Tuning a minibinder against the acyltransferase YncA

Target, the L-amino acid N-acyltransferase YncA from Pseudomonadota: MAGILNAIIAIGGTTAHREPFDAARIQREFIAPARGICCFVALDAGAVRGFQALEWSDPDWPGADRLPADWAFISTYVAPGRHRRGIGRDLFDRTRAAARAAGVRFIDACIRLENAGGLAFYDRMGFKEYRRGAQTVSRRLRL

Starting design, a 70-residue minibinder: MIKYLGILNLNVSPEEARRRLRLMGVEVPEVPEGEVPQVHVVMVEDGEDVEPYLFTDREEFERKLAELMQ

Modelled complex:
Amino acid sequence: MAGILNAIIAIGGTTAHREPFDAARIQREFIAPARGICCFVALDAGAVRGFQALEWSDPDWPGADRLPADWAFISTYVAPGRHRRGIGRDLFDRTRAAARAAGVRFIDACIRLENAGGLAFYDRMGFKEYRRGAQTVSRRLRL
Amino acid sequence: MIKYLGILNLNVSPEEARRRLRLMGVEVPEVPEGEVPQVHVVMVEDGEDVEPYLFTDREEFERKLAELMQ
């Protein structure tokens, strides 16, 4: 458990988060958050190769980037290495099935402009740009 | 070989949970009866085999997740 959770923490540390996550925070924020829909994890011989989490938007979110209540936002991480593209697609096939079953209307992905891998991934998954900020682009997939 | 672990957070009635699991092709023969305010499903995919585990108790869910991620 600790080794896999530490791997998830290491993956999270390469995102926009500035502070280390403990295991409880990873579980609360990615695996089983209060508004969670699903989380899929790819494992290779016990090592985490990637994960993808989906969570309902918070319609009462005070920020300017509030999303409609029937949208969900997605977080994807796949470690570098062999099979990276296959892992991402396999994770998303599963996430999309869960999203459809839950009645999600759009999946939102917010991607930093410097993240070439993320931009390419969501393009391949059929997401379309609908909003652009100074450092990020938002793409969405209609379900 | 890549193995997949899936967590579904079904915070819905047992009837709705069964409907969603059926739509996803996940066969869970016994969804708990009575009041089920939160349902967590853990799926372990090993090749073509899918082994689902269904929980209404957060502590049991967390214990199983720790076991599977060893």
């Amino acid at each position: 458990m600790a080794g896999i959770l530490n791997a998830i923490i290491a993956i999270g540390g390469t995102t926009a988060h500035r502070e280390p996550f403990d295991a409880a925070r990873i579980q609360r924020e990615f695996i089983a958050p209060a508004r969670g829909i699903c989380c899929f994890v790819a494992l290779d011989a016990g090592a985490v190769r990637g994960f993808q989490a989906l969570e309902w938007s918070d319609p009462d979110w005070p920020g300017a980037d509030r999303l409609p209540a029937d949208w969900a936002f997605i977080s994807t991480y796949v470690a570098p290495g062999r099979h990276r593209r296959g892992i991402g697609r396999d994770l998303f096939d599963r996430t999309r099935a869960a999203a459809r079953a839950a009645g999600v209307r759009f999946i939102d992905a917010c991607i930093r402009l410097e993240n070439a891998g993320g931009l390419a991934f969501y393009d391949r998954m059929g997401f379309k740009e609908y909003r652009r900020g100074a450092q990020t682009v938002s793409r969405r997939l209609r379900l | 070989m890549i193995k997949y672990l899936g967590i579904l957070n079904l915070n819905v009635s047992p009837e709705e949970a069964r409907r969603r699991l059926r739509l996803m092709g996940v066969e869970v023969p016994e969804v708990p009866e009575g009041e089920v305010p939160q349902v967590h499903v853990v799926m372990v995919e090993d090749g073509e085999d899918v082994e689902p585990y269904l929980f209404t108790d957060r502590e049991e869910f967390e214990r199983k997740l720790a076991e599977l991620m060893q």

The site centres on a target strand running from Ile37 to Asp44, which pairs with the binder's first strand through backbone hydrogen bonds. On one side, a target helix presents Asp90, Leu91, Arg94 and the small alanines Ala97, Ala98, Ala101 and Ala102. On the other, target Ile4, Gln27, Ile31 and Ala32 meet the binder's second helix.

All structures and outcomes here are computed predictions, with no measured affinities behind them. Each round alters the running best and is compared with it. Substitutions always refer to the binder.

Round 1 tries G6I/E45M. Gly6 only grazes target Cys39 and Phe40, while Glu45 forms a salt bridge with target Arg94. The variant ranks lower. Ile6 rests against target Phe40, but binder Met43 loses that ring, and neutral Met45 touches the arginine without pairing with its charge. Either loss could matter.

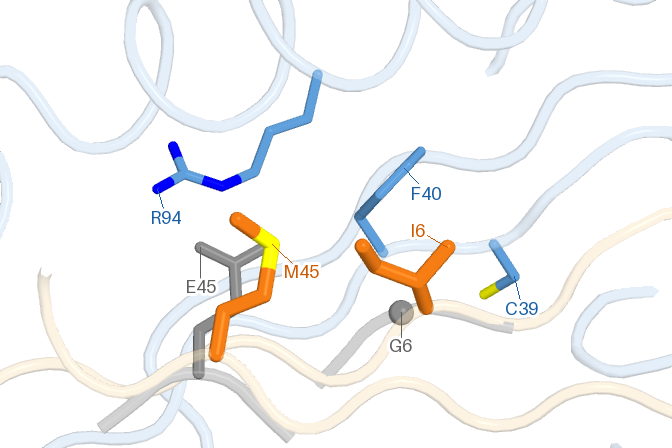
G6I/E45M near target Cys39, Phe40 and Arg94, with old side chains gray, new ones orange and target residues blue. These views use one predicted model apiece and draw its polar contacts as dashes; some don't hold up in repeat predictions, and the text doesn't count them.

Round 2 makes R20F/E45R. Arg20, in the first helix, lies against target Ala101 and Ala102, and Glu45 pairs with target Arg94. Predicted affinity is far lower, and no reliable complex emerges. Arg45 would bring positive charge toward the target arginine, a plausible problem, though the new ring may share the blame.

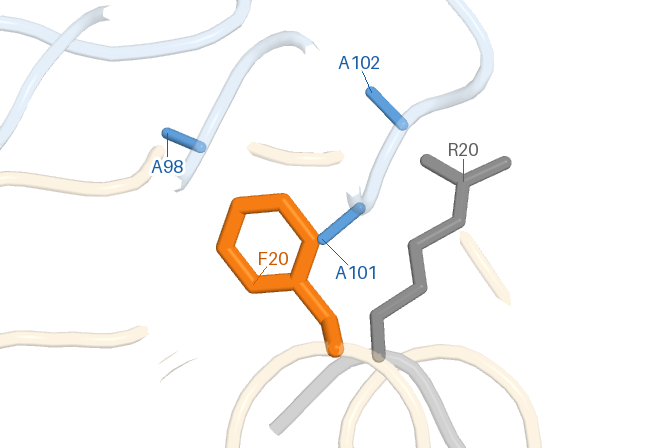
R20F beside target Ala98, Ala101 and Ala102.

In round 3, E62D/A66R alters the second helix, where Glu62 leans on and hydrogen bonds to target Gln27, and Ala66 brushes target Met1. The ranking is essentially unchanged, so the starting design stays. The shorter Asp62 keeps the hydrogen bond and Arg66 finds no lasting partner, suggesting some tolerance here.

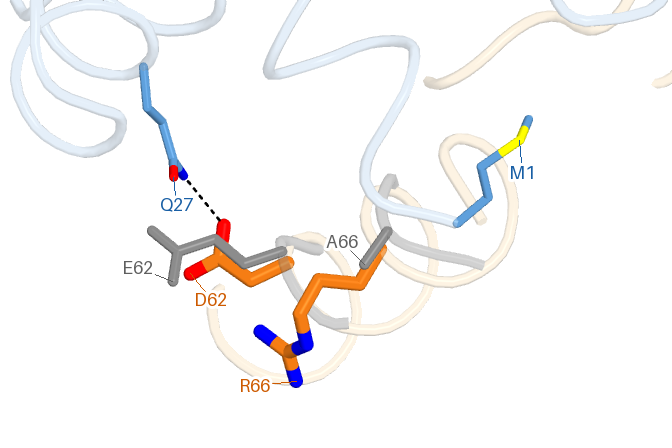
E62D/A66R with target Met1 and Gln27.

Round 4 tests M1Y/G6N. Binder Met1 skims target Leu43, Asp44 and Ala45, and Gly6 sits lightly by target Cys39 and Phe40. The pair is predicted to impair binding severely. Tyr1 remains peripheral. Asn6 meets target Phe40 while binder Met43 again loses it, so a side chain at position 6 may crowd out existing packing.

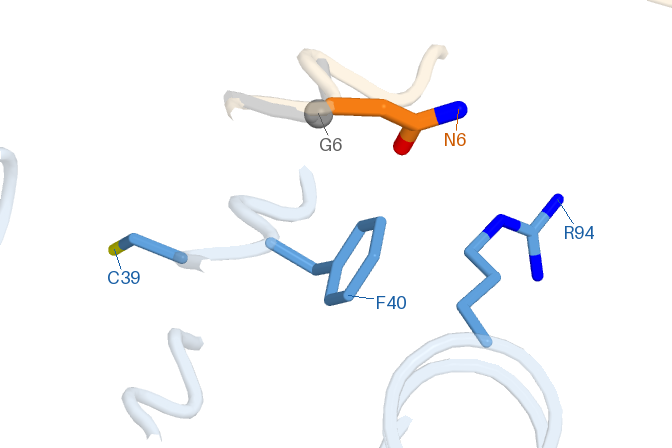
G6N among target Cys39, Phe40 and Arg94.

Round 5 combines Y4F/R20F/E62D. Tyr4 nestles among target Ala42, Asp90, Leu91 and Arg94 and hydrogen bonds to the aspartate. Arg20 touches target Ala101 and Ala102, and Glu62 bonds to target Gln27. This design ranks lower. Phe4 keeps the packing without the hydrogen bond, Phe20 additionally reaches target Ala98, and Asp62 keeps its bond. Since E62D appeared harmless earlier, suspicion falls on the two phenylalanines.

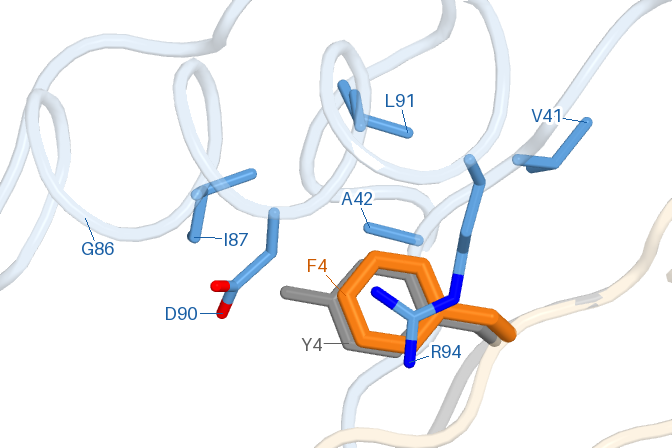
Y4F amid target Ala42, Asp90, Leu91 and Arg94.

Round 6 introduces K3F/L23F. Lys3 pairs through its backbone with target Leu43, and Leu23 contacts target Ala101. The variant ranks far lower and cannot be placed on the target with confidence, leaving no contacts to show which ring is responsible.

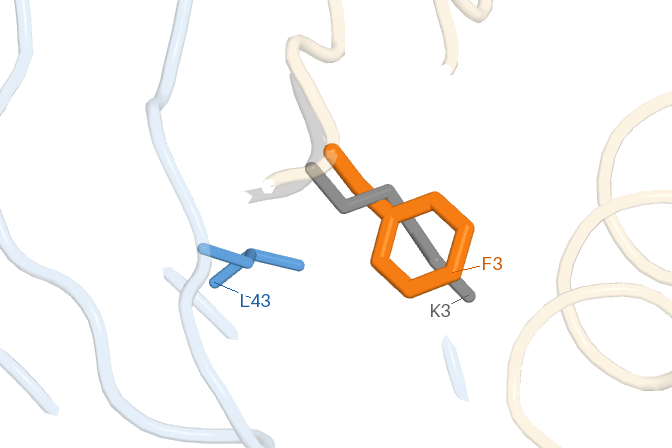
K3F next to target Leu43.

Round 7 tries Y4F/E62L, replacing side chains that hydrogen bond to target Asp90 and Gln27, respectively. Predicted affinity is higher, and this becomes the running best. Phe4 retains the pocket of target Ala42, Asp90, Leu91 and Arg94, while Leu62 hardly reaches target Gln27. Both hydrogen bonds therefore seem dispensable, although the contacts do not explain the gain. In hindsight, R20F is the likelier liability in round 5.

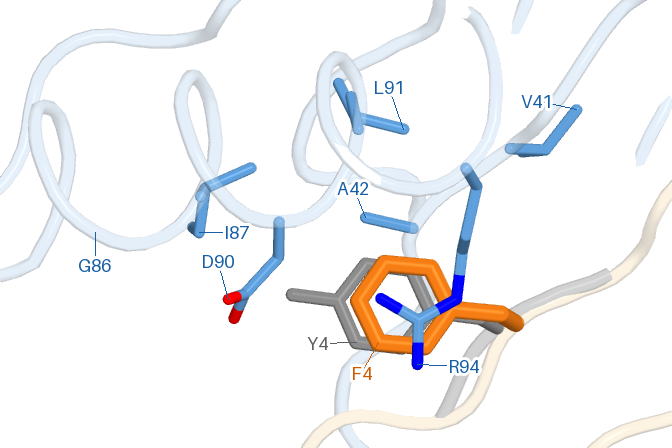
Y4F with target Ala42, Asp90, Leu91 and Arg94 around it.

Round 8 makes G6L/N11Q. Gly6 has faint contact with target Cys39 and Phe40, as does the loop residue Asn11 with target Trp56. The design ranks much lower. Gln11 merely brushes target Ala34. Leu6 presses against target Phe40 and Arg94, and binder Met43 once more loses the ring. Polar and nonpolar replacements behave alike, hinting that glycine's small size is what suits this spot.

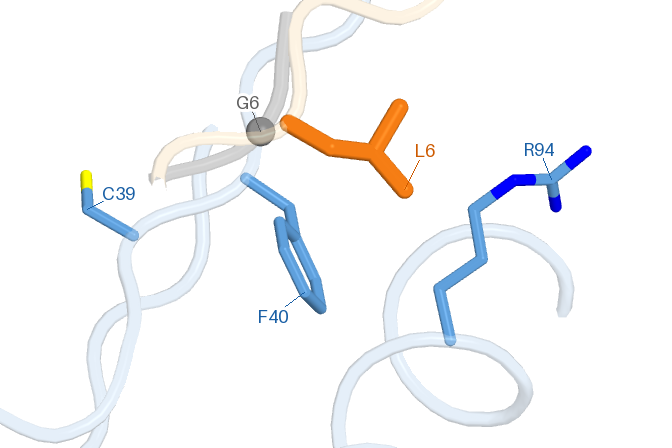
G6L facing target Cys39, Phe40 and Arg94.

Round 9 tests L10V/V26I. Leu10, on the first strand, rests against target Ala102, while Val26 has no consistent target partner. Predicted affinity drops sharply. Ile26 also stays clear of the target, and Val10 only grazes target Gly36 and Ile37. Valine is probably too short to reach the helix.

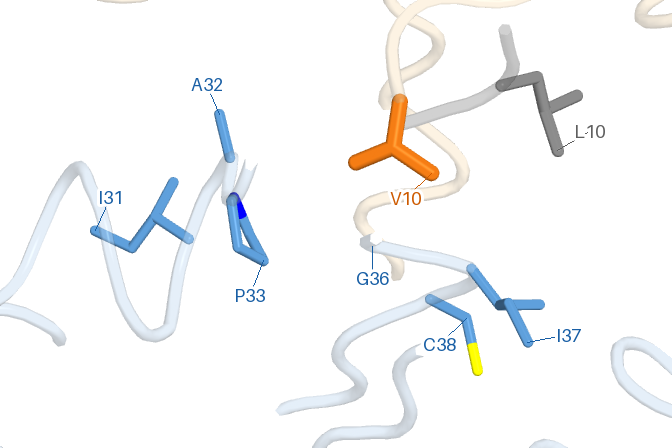
L10V near target Pro33, Gly36 and Ile37, with the old binder overlaid on the new pose.

In round 10, I2V/F4D changes Ile2, which lies along target Ala42, Leu43 and Asp44, and Phe4, which occupies the pocket by target Leu91. The variant ranks far lower, with no trustworthy binding mode. Aspartate would remove the ring and set a negative charge near target Asp90, likely a harsher change than trimming Ile2.

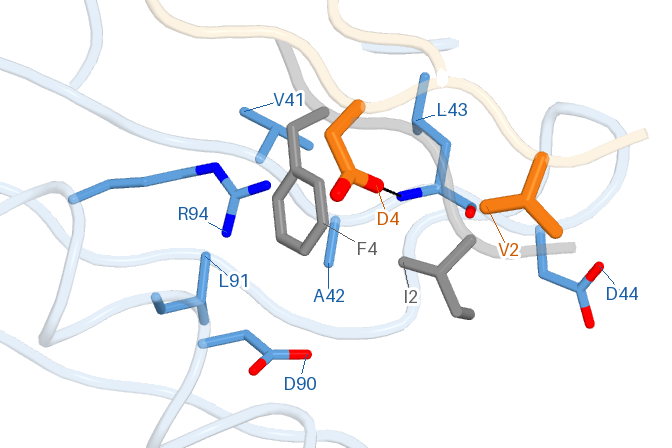
I2V/F4D beside target Ala42, Leu43, Asp44, Asp90, Leu91 and Arg94.

Round 11 pairs F4E/L10T, replacing the pocket ring and the leucine against target Ala102. This is predicted to impair binding greatly. Glu4 forms a salt bridge with target Arg94, but approaches the like-charged Asp90 and gives up the target's Ala42 and Leu91. Thr10 holds no steady contact. A new salt bridge apparently cannot offset these losses.

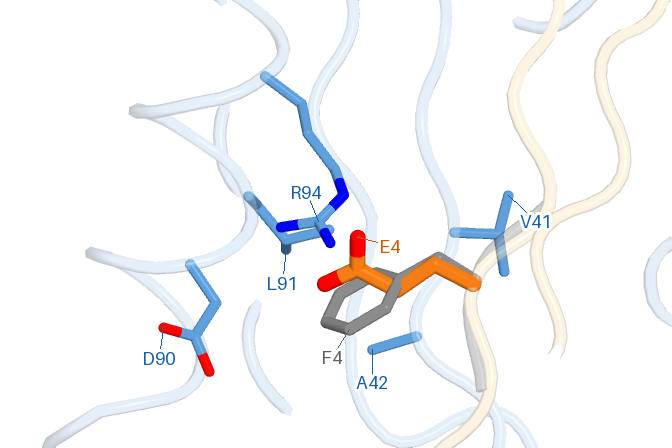
F4E among target Ala42, Asp90, Leu91 and Arg94.

Round 12 combines I7V/N9S/M24Q. Ile7 touches target Ile31, Asn9 hydrogen bonds to the backbone of target Gly36, and Met24 covers target Ala97, Ala98 and Ala101. The design ranks higher and takes over as the running best. Val7 packs against both Ile31 and Cys39 of the target, Ser9 keeps only the strand pairing with target Ile37, and Gln24 lies against target Ala97 and Arg100. Smaller side chains may let the strand settle more snugly, but no single substitution can be credited.

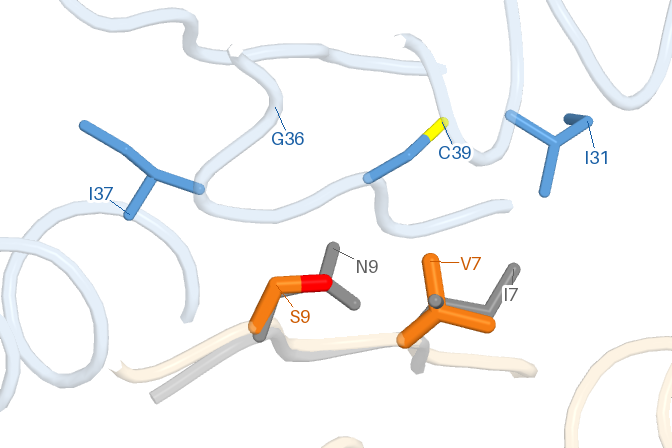
I7V/N9S alongside target Ile31, Gly36, Ile37 and Cys39.

Round 13 tries L10V/Q24M. Leu10 now contacts target Ala101 and Ala102, and Gln24 meets target Ala97 and Arg100. Predicted affinity is much lower. Met24 recovers its former alanine contacts, but Val10 falls away from the helix, and binder Leu8 loses target Ala98. The echo of round 9 points toward the shortened leucine.

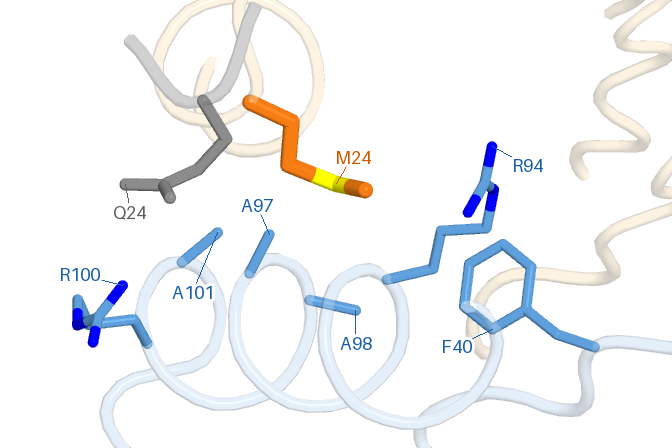
Q24M by target Ala97, Ala98, Arg100 and Ala101.

Round 14 makes F4A/Q24L/F61L. Phe4 fills its pocket, Gln24 touches target Ala97 and Arg100, and Phe61 rests on target Ala32. The variant ranks far lower and yields no dependable complex. Alanine would leave the pocket largely empty, a likely contributor, though the other substitutions cannot be cleared.

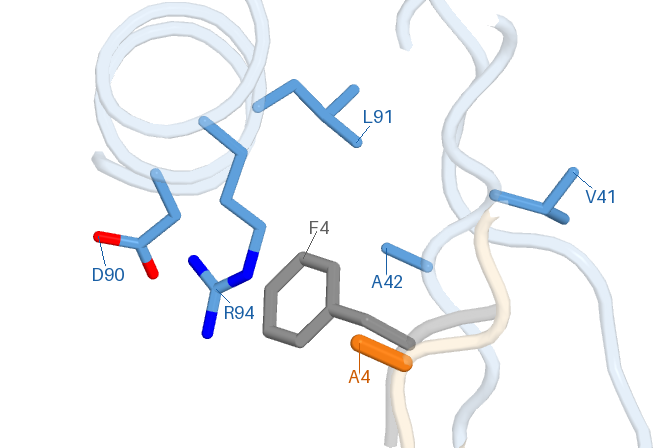
F4A with target Ala42, Asp90, Leu91 and Arg94.

Round 15 tests S9R/M43I. Ser9 pairs through its backbone with target Ile37, and Met43, on the second strand, contacts target Phe40. The pair is predicted to improve binding and is carried forward. Arg9 keeps the pairing and adds hydrogen bonds to the backbone of target Pro33 and Ala34. Arginine's length and hydrogen bond donors suit exposed loop carbonyls, which may explain the gain. Ile43 has no regular target contact, so losing Phe40 there cannot by itself explain the results at position 6.

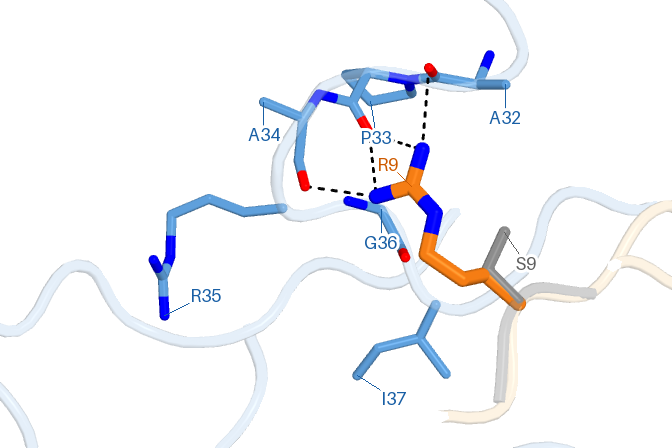
S9R at the target loop containing Pro33, Ala34, Arg35 and Gly36.

Round 16 introduces F4Y/L10A, changing the ring beside target Asp90 and the leucine on target Ala101 and Ala102. The design ranks far lower. Tyr4 keeps the pocket and restores the aspartate hydrogen bond, whereas Ala10 loses hold of the target and neighbouring contacts disappear. The missing leucine is the more probable cause.

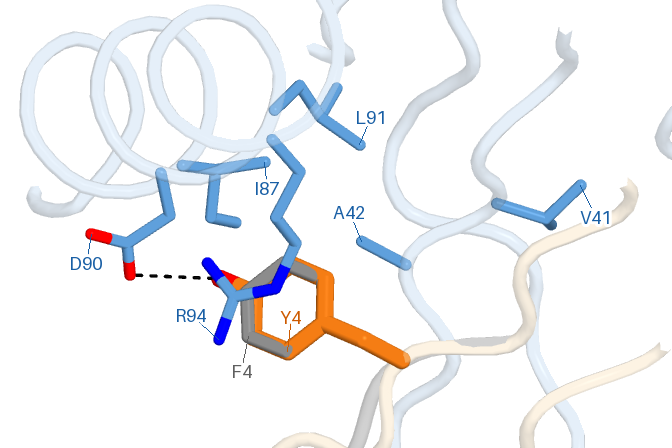
F4Y near target Ala42, Ile87, Asp90, Leu91 and Arg94.

In round 17, V7I/Q24M reverts Val7, which touches target Ile31 and Cys39, and Gln24, which touches target Ala97 and Arg100. Predicted affinity is about level, and the running best stays. Ile7 loses side-chain contact with the cysteine, and Met24 returns to the alanines. Both positions seem accommodating, which further implicates L10V in round 13.

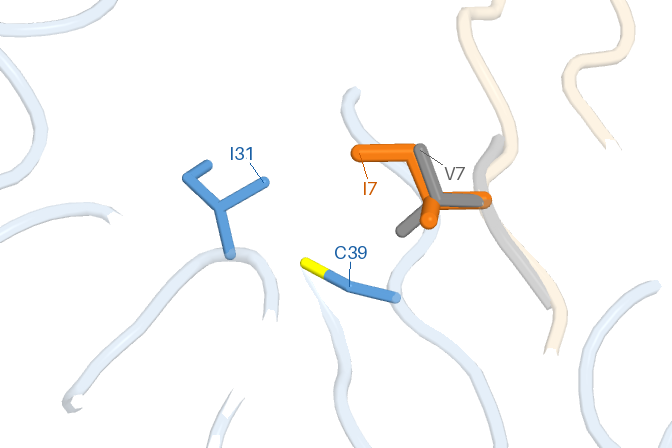
V7I beside target Ile31 and Cys39.

Round 18 tries L10K/E45R, replacing the leucine on target Ala101 and Ala102 and the glutamate paired with target Arg94. The variant ranks much lower, with no credible docked arrangement. Lysine would put charge on a nonpolar patch, and arginine would turn attraction into repulsion. Either might suffice.

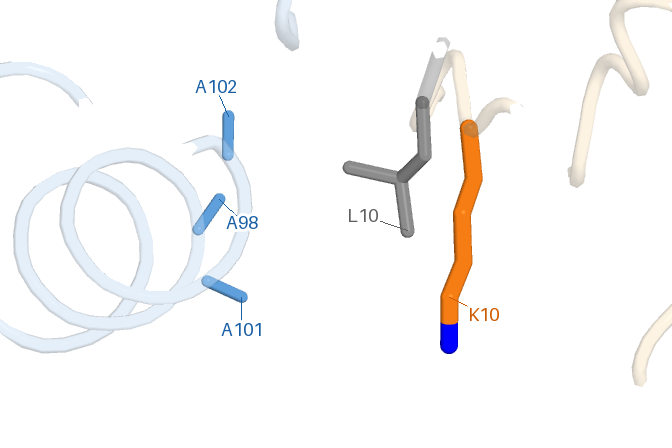
L10K facing target Ala98, Ala101 and Ala102.

Round 19 makes R20F/L65I. Arg20 lies against target Ala101 and hydrogen bonds to its backbone, while Leu65 touches target Gln27 and Ile31. Predicted affinity falls steeply, and the binder shifts position. Phe20 contacts target Ala98 and Ala101 but cannot supply the hydrogen bond, Ile65 keeps only the isoleucine, and several first-strand contacts vanish. A rigid ring may fit this helix surface less well than a flexible arginine.

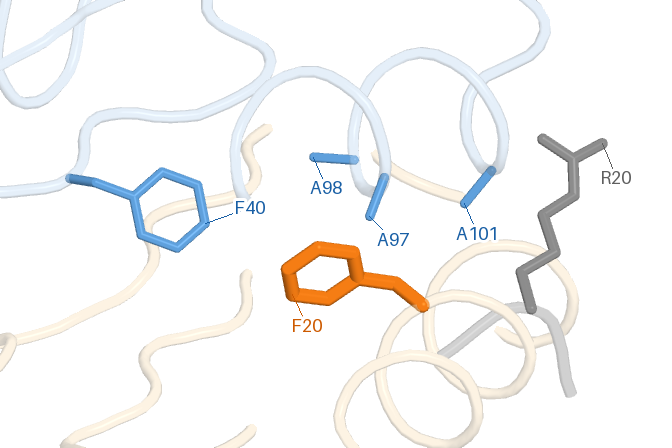
R20F near target Ala97, Ala98 and Ala101, with the old binder superposed on the new pose.

The best design overall comes from round 15 and carries Y4F/I7V/N9R/M24Q/M43I/E62L. It ranks far higher than the start, with a confidently predicted interface.

Final design: MIKFLGVLRLNVSPEEARRRLRLQGVEVPEVPEGEVPQVHVVIVEDGEDVEPYLFTDREEFLRKLAELMQ

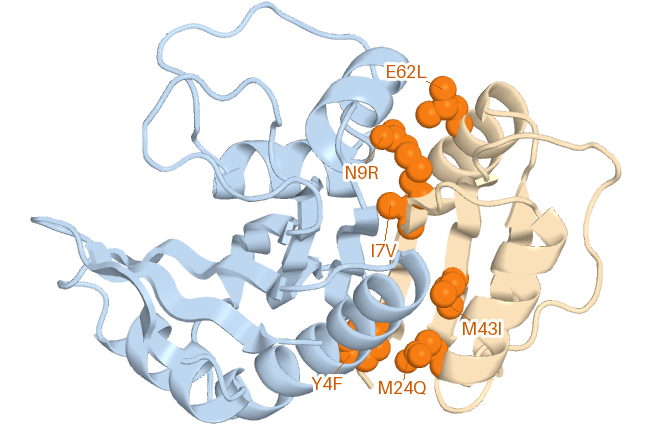
The whole final complex, with the target pale blue, the binder pale orange and side chains that differ from the start as orange spheres.

The predictions favor a binder strand whose backbone at positions 3, 5, 7 and 9 pairs with target Leu43, Val41, Cys39 and Ile37. Along it, they favor an aromatic ring at 4 for the pocket by target Leu91, glycine at 6, valine or isoleucine at 7 against target Ile31, arginine at 9 for the target's loop backbone, and leucine at 10 on target Ala101 and Ala102. Around the strand, the preferred design keeps Arg20 at target Ala101, Glu45 opposite target Arg94, and nonpolar Leu65 and Met69 against target Ile31. Position 24 accepts glutamine or methionine, and position 62 needs no hydrogen bond.

Because substitutions come in groups, each preference is an inference. The predictions argue against small or acidic residues at 4, added bulk at 6, shorter or charged residues at 10, phenylalanine at 20, and replacing the acid at 45, especially with a positive charge.